# Fitting an antibody to a Roseovarius DUF3253 protein

A glutamate at the end of a helix, flanked by two nearby arginines, marks this site on the DUF3253 domain-containing protein of Roseovarius sp.

Target sequence: MARYLWAMSVTRERIAEEVVRLCEARGPGKTVCPSEVARALEAGEAAWRALMPEVREVAVALAREGRIAVYRKGRVVSDPEAGGPIRLGLPRG

Starting antibody Fv: VH: EVQLVESGGGLVQPKGSLKLSCAASGFTGSFAASNWVRQAPGKGLEWVARIINEANNYATYYADSVKDRFTISRDDSQSMLYLQMNNLKTEDTAMYYCVRLPYGTSSSSSFLHTGYWGQGTLVTVSA VL: DIQMTQSTSSLSASLGDRVTISCRASQDIRNYLNWYQQKPDGTVKVLIYYASNLLSGVPSRFSGSGSGTDYSLTISNLEQEDIATYFCQQIRGNSYTFGGGTKLEIK

Predicted structure:
């Protein structure tokens, strides 16, 4: 029971690995939607939708380190914590 | 092996200016985020500033204690990191460390560590 | 800024002991926390990232734990080479603040 409840919370480290993996698989100059990350980690719609806030938080943390870039409307965002749709991609190069 | 070497430290009077440099060797790739960290004599570590890479528009962040006086910058073509320090105060006396994360060296095992450290350059601000 | 407090500034222990160093954040930092070792010669290295992950090459006697505002670094089977000052650092916010440090000495 406790293990099952704990397993419902995908760790932020696991999310970070998946963000980087998908961005690398997508390749330079292309982007990944955060929902692609969530769907790779959880199969059910309710489950992966529930993961979306964590995916966004982890993506912002990775961008602060320069591991990825966060895009809004085709531009790298200057305030990645601002609301609205985002996409994730490799740093250029 | 990545080696970071800081330079530009020295003795300067209050309200003076100094520019620190950090050169990288043993590494031919790019850097992700880069930081300056300082340590006053006999004190702990204090984060000073961060600059992110080109893909993140070289966004910068500063500790409150240095905001508006210090400017972090980088020159990726020469693998250099800089800290322009203006209006120096005696409280800025410290060893200054360059901390840079090589891009791609930790992609499979870690995120959110701040990188490799240089050996530091001493800045002394004394009247 | 998020403040980091290491309430113990100095700690003495014997070889072979298990030592725990504590770090508290002024707000939830969601495991965005690193641990650093500074040797007496001044060299600094990362031991642990994201609260609990050991960096490659760091001895397995080091471990990190905690969540929320409370975090710990544990050294099992203390060795002479572990004489150092240990710092936590949060990287949750825009400012990457450090704790004040805990100096570890061996009796």
């Amino acid at each position: 029971m406790a293990r099952y409840l704990w397993a419902m919370s995908v760790t932020r480290e696991r999310i970070a690995e998946e963000v980087v993996r998908l961005c690398e698989a997508r390749g330079p100059g292309k982007t990944v939607c955060p929902s692609e990350v969530a769907r790779a980690l959880e199969a059910g719609e309710a489950a992966w939708r529930a993961l979306m806030p964590e995916v966004r938080e982890v993506a912002v943390a990775l961008a602060r380190e320069g591991r990825i870039a966060v895009y809004r409307k085709g531009r790298v965002v200057s305030d990645p914590e601002a609301g609205g749709p985002i996409r994730l991609g490799l740093p250029r190069g | 092996e990545v080696q970071l070497v800081e330079s530009g430290g020295g003795l300067v009077q209050p309200k003076g200016s100094l520019k620190l440099s950090c050169a990288a060797s043993g590494f031919t790739g790019s850097f992700a985020a880069s930081n300056w960290v300082r340590q006053a004599p006999g004190k702990g570590l204090e984060w000073v500033a961060r600059i992110i890479n080109e893909a993140n528009n070289y966004a910068t962040y500063y500790a409150d204690s240095v905001k508006d006086r210090f400017t972090i910058s980088r020159d990726d073509s020469q693998s250099m990191l800089y800290l322009q320090m203006n209006n120096l105060k005696t409280e800025d006396t410290a060893m200054y460390y360059c901390v840079r994360l090589p891009y791609g060296t930790s992609s499979s095992s870690s995120f959110l560590h701040t990188g490799y450290w240089g050996q530091g350059t001493l800045v002394t601000v004394s009247a | 800024d998020i403040q980091m407090t290491q309430s113990t500034s100095s700690l003495s222990a014997s070889l072979g002991d298990r030592v725990t160093i504590s770090c508290r954040a002024s707000q939830d930092i969601r495991n965005y926390l690193n641990w650093y070792q500074q040797k007496p010669d001044g060299t600094v290295k990362v031991l642990i990232y994201y609260a609990s992950n050991l960096l490659s090459g760091v001895p397995s006697r080091f471990s990190g734990s905690g969540s929320g505002t409370d975090y710990s670094l544990t050294i099992s089977n203390l060795e002479q080479e572990d004489i150092a000052t240990y710092f936590c650092q949060q990287i949750r916010g825009n400012s990457y603040t450090f704790g004040g440090g805990t100096k570890l000495e061996i009796k």

Every structure here is predicted, and every binding outcome is computed, not measured. Numbering is sequential along each chain. Antibody residues carry VH or VL, and unprefixed residues belong to the target.

That glutamate, Glu65, starts out hydrogen-bonded to VH Ala33 and VL Tyr96. Each variant alters the working design, the best so far, and is compared with it. Changes carry forward only where stated.

## Variant 1

VH S110A removes the hydroxyl of a serine that has a backbone hydrogen bond with Arg67, and VL N53D makes a hydrogen-bond partner of Glu13 acidic. Predicted affinity is about the same. VH Ala110 only grazes Glu65 and VL Asp53 has no steady partner, so neither original bond seems essential.

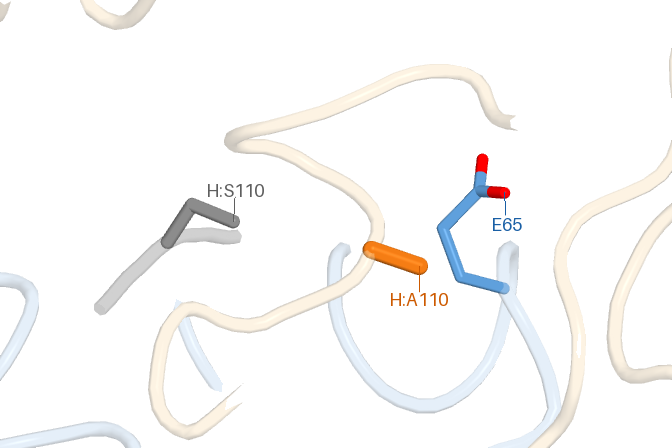
VH S110A near Glu65, with the old binder overlaid on the new pose (old side chain gray, new orange, target blue). These views use one predicted model apiece and draw its polar contacts as dashes; some don't hold up in repeat predictions, and the text doesn't count them.

## Variant 2

VL R30Q and VL R92Q neutralize two arginines. Both form salt bridges with Glu57, and the first also pairs with Glu54. Predicted binding is far weaker. The model cannot place this antibody reliably, so new contacts are unknown, but losing both charges beside an acidic patch is a plausible cause.

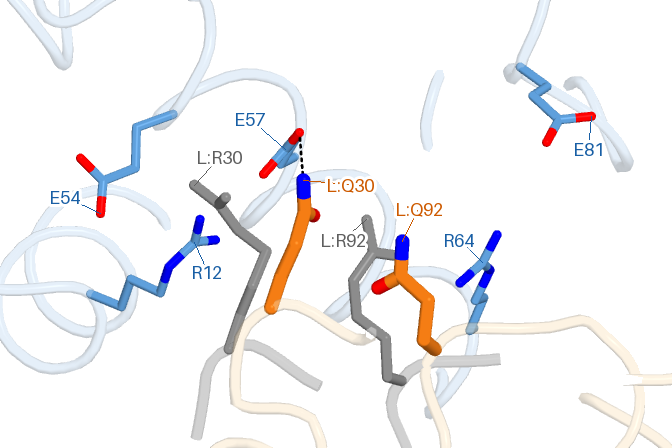
VL R30Q and VL R92Q with Arg12, Glu54, Glu57, Arg64 and Glu81.

## Variant 3

VH T105S and VH G115R change two CDR-H3 residues that lack steady target contacts. Predicted affinity is higher, and both carry forward. VH Arg115 forms a salt bridge with Glu65, which VH Leu101 now also touches, while VH Ser105 brushes Glu24 and Arg67. Charge pairing is the likelier explanation, though the changes are not separated.

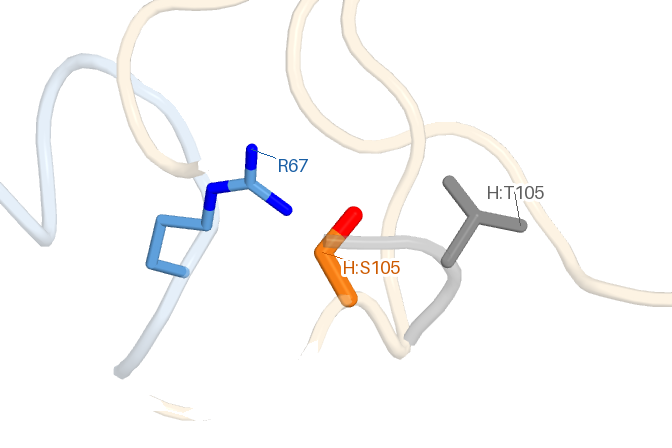
VH T105S beside Arg67.

## Variant 4

VH N53T, VL Y49I and VL R92E replace residues that hydrogen-bond with Gly66, Glu13 and Arg64, respectively. The result is a predicted loss. The first two bonds disappear, while VL Glu92 keeps its backbone bond but sits near the like-charged Glu81. Lost bonds and repulsion could both contribute.

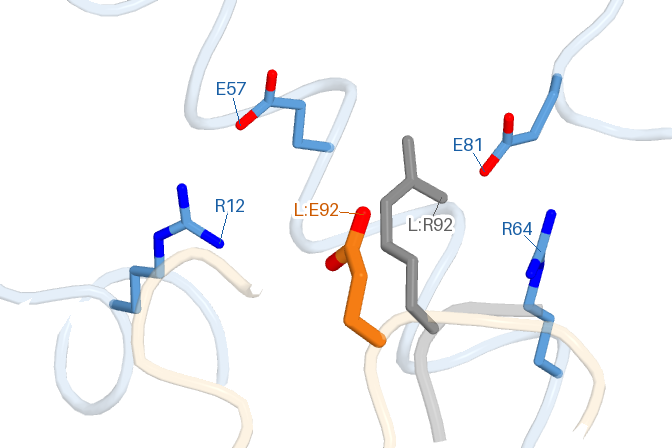
VL R92E among Arg12, Glu57, Arg64 and Glu81.

## Variant 5

VH E54N neutralizes a residue grazing Gly93, and VL Y32F takes the hydroxyl off a ring lying against Arg12, Glu57 and Ala61. The pair is predicted to strengthen binding and joins the working design. VL Phe32 keeps those neighbors, suggesting that the ring suffices, and VH Asn54 has no steady contact. New packing of VH Ser107 against Val20 and Arg21 may help indirectly.

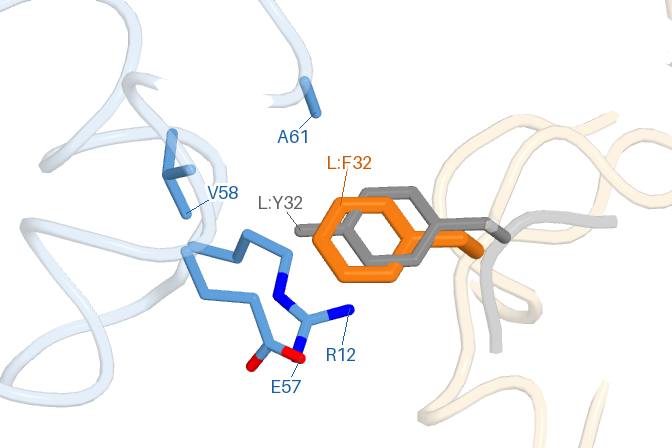
VL Y32F with Arg12, Glu57, Val58 and Ala61.

## Variant 6

VH L112G removes a side chain resting on Ala16 and Val20, and VH R115K swaps the cation paired with Glu65. Predicted affinity is lower. Lysine preserves the salt bridge, but glycine merely skims Arg67, and VH Ser107 leaves Glu17 and Val20. Lost hydrophobic cover and a looser loop are likely reasons.

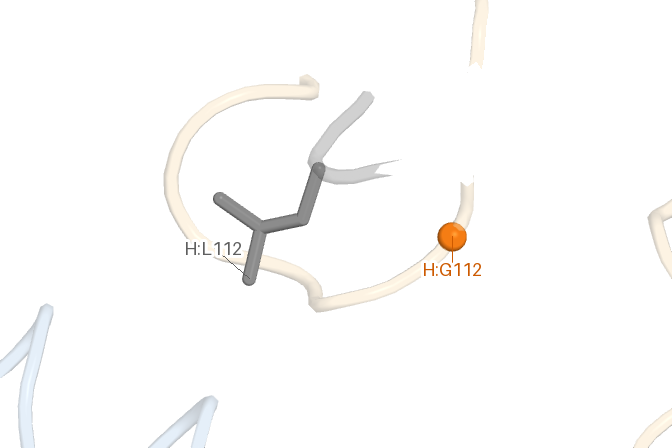
VH L112G, with the old binder overlaid and no target residue close enough to draw.

## Variant 7

VH A55S adds a hydroxyl to a residue touching Pro91 and Arg92, and VH H113L replaces a histidine in faint contact with Arg67. A large predicted loss follows. The serine gains a hydrogen bond to the Arg92 backbone and the leucine meets Glu65, yet VH Pro102 and VH Ser107 lose contacts. Disturbing CDR-H3 may outweigh the local additions.

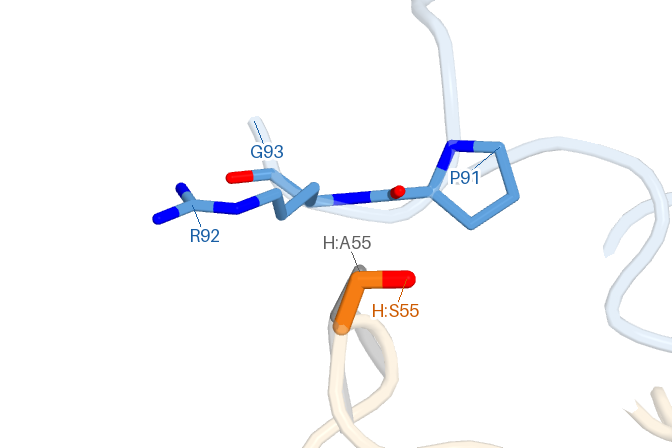
VH A55S beside Pro91, Arg92 and Gly93.

## Variant 8

VH S105L enlarges a residue brushing Glu24, and VH R115G removes the arginine paired with Glu65. Predicted binding is much weaker. The leucine hardly reaches Arg67, and Glu65 loses both its salt bridge and its packing with VH Leu101. This mirrors variant 3 and suggests the arginine matters, although VH position 105 changes both times.

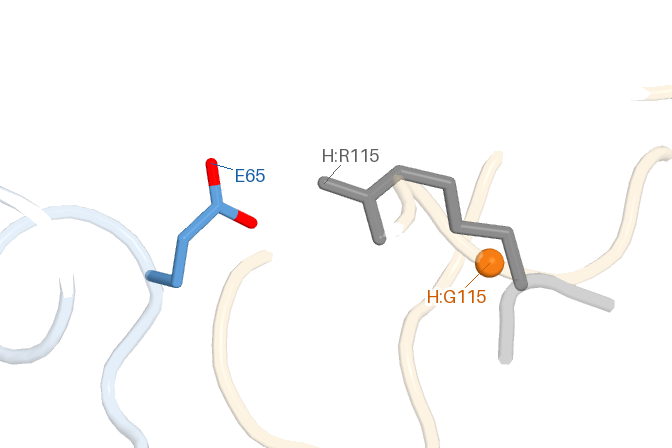
VH R115G with Glu65.

## Variant 9

VL L55Q changes a residue with no steady target contact, and VL G93S one that grazes Arg64. By the model, this variant is more likely to bind, and both changes are kept. Neither residue gains a partner, and VL Arg30 loses its salt bridge to Glu54, so the contacts do not explain the result.

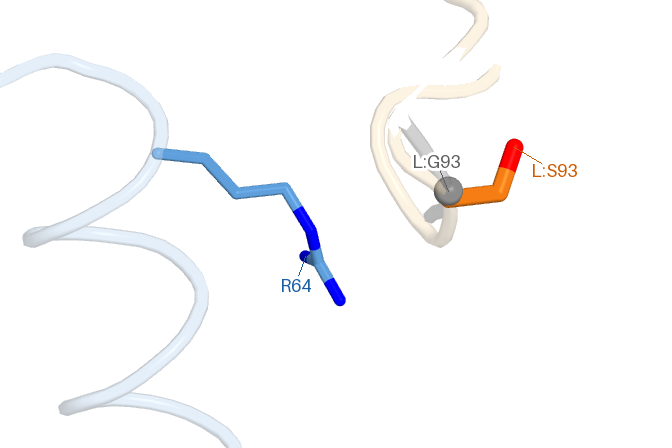
VL G93S beside Arg64.

## Variant 10

VH N57G trims a residue lightly touching Val76, and VH L101R puts a charge where leucine lies against Glu65 and Arg67. Predicted affinity falls. The glycine makes no steady contact. VH Arg101 pairs with Glu65 but also approaches Arg67, which loses backbone hydrogen bonds with VH Pro102 and VH Leu112. Repulsion may cost more than the new bridge provides.

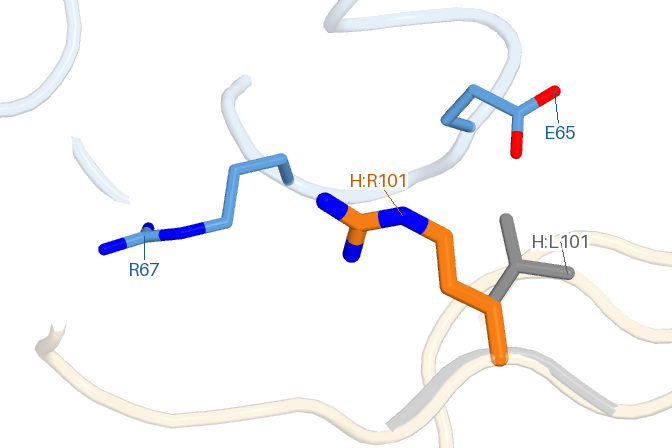
VH L101R with Glu65 and Arg67.

## Variant 11

VH N56D alters an asparagine that hydrogen-bonds to the Ile68 backbone and touches Ala69. VH Y103D removes a ring from Pro91, and VL S93Y enlarges a residue grazing Arg64. Together they are predicted to weaken binding. VH Asp56 switches to Ser78, perhaps because aspartate cannot donate the amide's hydrogen bond. VH Asp103 loses the proline packing, and VL Tyr93 adds no firm contact.

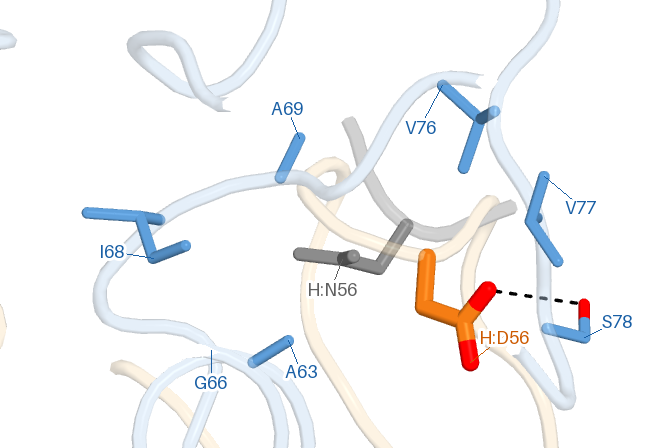
VH N56D with nearby residues including Ile68, Ala69 and Ser78.

## Variant 12

VH A32E replaces an alanine nestled against Gly66, and VH A55P one against Pro91 and Arg92. Predicted affinity is far lower, and no trustworthy pose emerges. Glutamate may be too bulky, or proline may distort CDR-H2, but both ideas are conjecture.

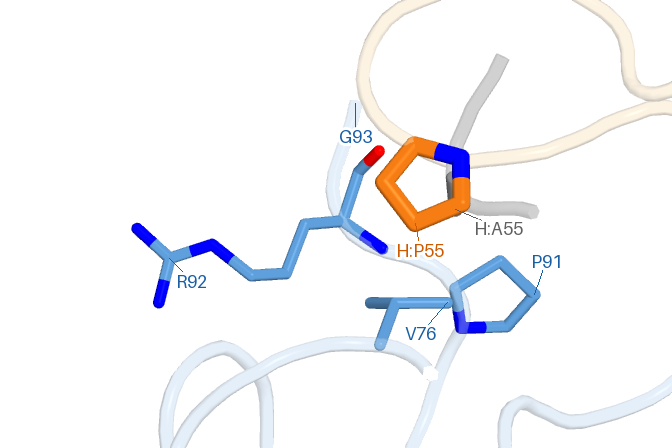
VH A55P with Val76, Pro91, Arg92 and Gly93.

## Variant 13

VH N54E restores the glutamate near Gly93. VH S109G removes a side chain hydrogen-bonded to Glu13 and Glu17, and VL R30S replaces an arginine paired with Glu57. The outcome is a predicted gain, and all three carry forward.

VH Gly109 holds both glutamates through its backbone, and VH His113 gains a bond to Glu13, so glycine may let the loop settle better. VH Glu54 stays peripheral. VL Ser30 keeps a backbone bond with Arg12, and its former charge appears dispensable while VL Arg92 remains.

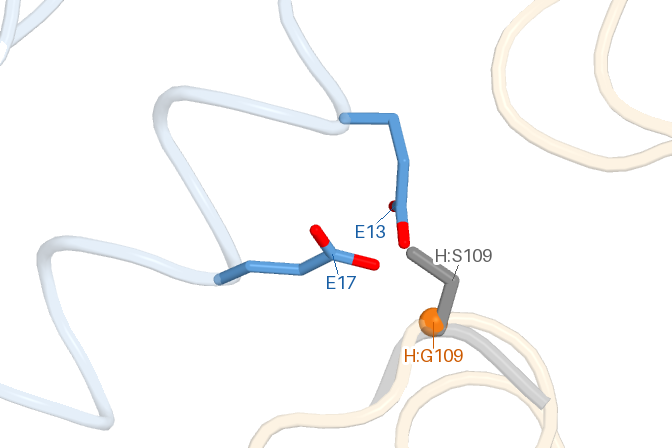
VH S109G beside Glu13 and Glu17.

## Variant 14

VH R115D reverses the charge facing Glu65, and VL F32E replaces the ring covering Arg12, Glu57, Val58 and Ala61. The model finds this variant much less likely to bind. VH Asp115 has no steady contact, and VL Glu32 forms a salt bridge with Arg12 but abandons the other three. One new ion pair apparently cannot repay these losses.

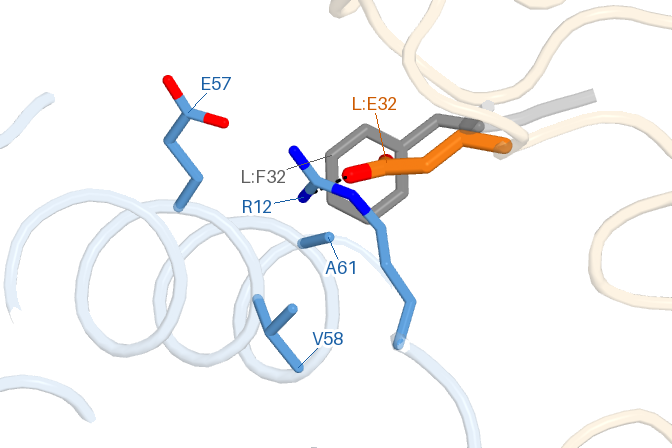
VL F32E with Arg12, Glu57, Val58 and Ala61.

## Variant 15

VH G109Y enlarges the glycine bonded to Glu13 and Glu17, and VL Y96F removes a hydroxyl from a hydrogen-bond partner of Glu65. Predicted binding is weaker. VL Phe96 keeps its packing but loses the bond. VH Tyr109 gives up both glutamates for Val20 and Arg21, apparently displacing VH Ser107.

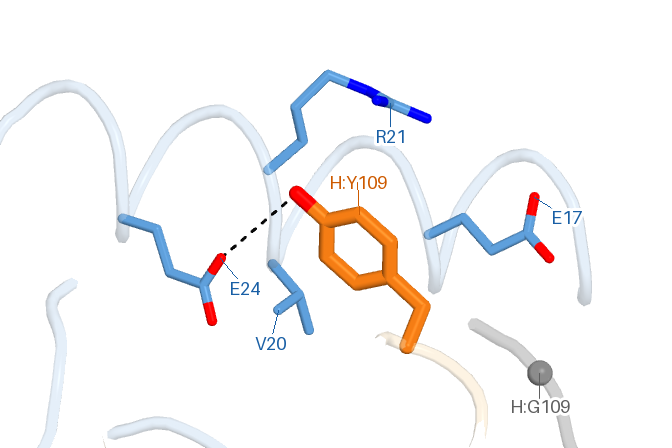
VH G109Y near Glu17, Val20, Arg21 and Glu24, with the old binder overlaid.

## Variant 16

VH P102R and VL S30G change residues that make backbone hydrogen bonds with Arg67 and Arg12, respectively. Predicted affinity drops. VL Gly30 retains its bond, whereas VH Arg102 has no steady contact and VH Ser107 loses its packing. Proline's rigidity may be helping to shape CDR-H3.

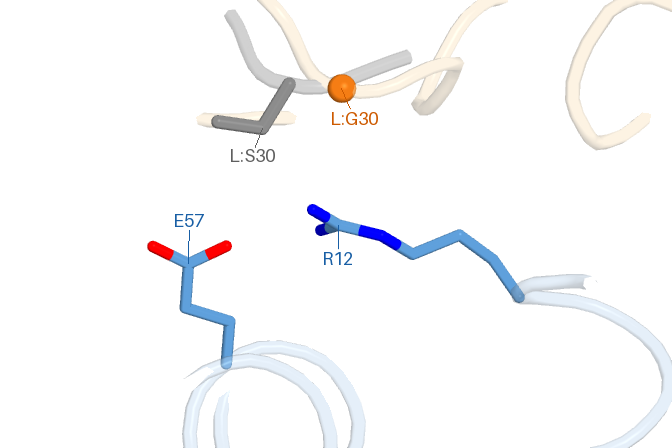
VL S30G near Arg12 and Glu57.

## Variant 17

VH R50K changes a residue hydrogen-bonded to the Arg64 backbone, and VH L112F enlarges the leucine lying on Ala16, Glu17 and Val20. The predicted loss is large. Lysine keeps the bond, while phenylalanine stays on Ala16 but shifts toward Ala61 and Leu62. VH Ser107 and VH Gly109 lose contacts, suggesting that the ring unseats the loop.

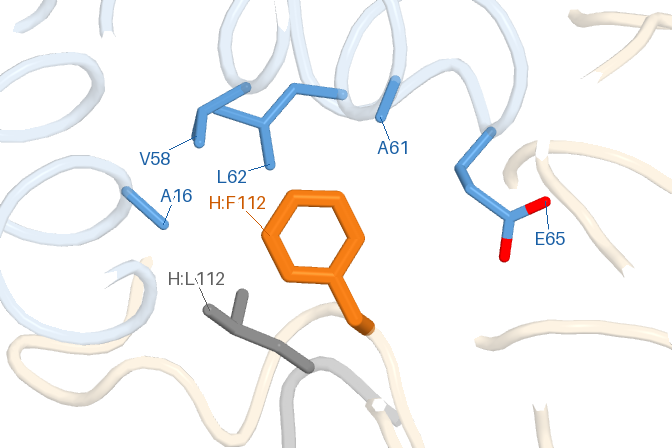
VH L112F near Ala16, Val58, Ala61, Leu62 and Glu65, with the old binder overlaid.

## What the target wants

Variant 13 is the best design overall, with predicted binding far stronger than at the start and a confidently modelled interface. It carries T105S, S109G and G115R in VH, and R30S, Y32F, L55Q and G93S in VL.

Final sequence: VH: EVQLVESGGGLVQPKGSLKLSCAASGFTGSFAASNWVRQAPGKGLEWVARIINEANNYATYYADSVKDRFTISRDDSQSMLYLQMNNLKTEDTAMYYCVRLPYGSSSSGSFLHTRYWGQGTLVTVSA VL: DIQMTQSTSSLSASLGDRVTISCRASQDISNFLNWYQQKPDGTVKVLIYYASNLQSGVPSRFSGSGSGTDYSLTISNLEQEDIATYFCQQIRSNSYTFGGGTKLEIK

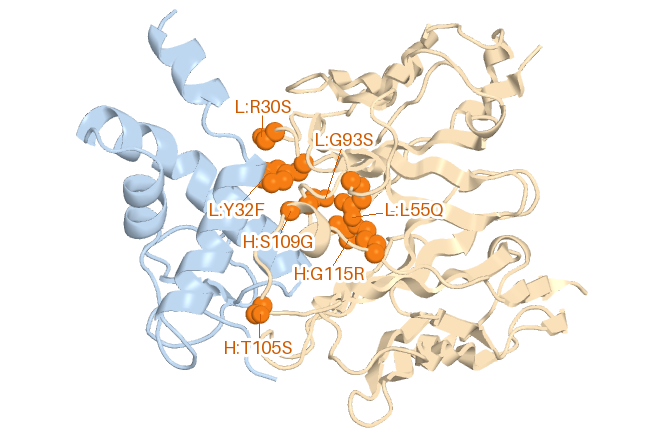
The final complex, with the target pale blue, the antibody pale orange and side chains that differ from the start as orange spheres.

Because changes always come in groups, preferences at single positions are inferences. Around Glu65, the predictions favor arginine at VH 115, uncharged leucine at VH 101 and tyrosine at VL 96. Near Glu57, they favor an aromatic ring at VL 32 and arginine at VL 92.

Along the helix from Glu13 to Arg21, loop fit seems to matter most: leucine at VH 112, small residues at VH 107 and 109, and proline at VH 102 to support them. The exposed backbone of Gly66 and Ile68 suits asparagines at VH 53 and 56, with compact alanines nearby at VH 32 and 55.

The predictions disfavor acids in place of the packing rings or VH Arg115, extra positive charge beside Arg67, and neutralizing both VL arginines near Glu57. They also argue against bulk in CDR-H3 that wins a local contact at the expense of the loop's other contacts.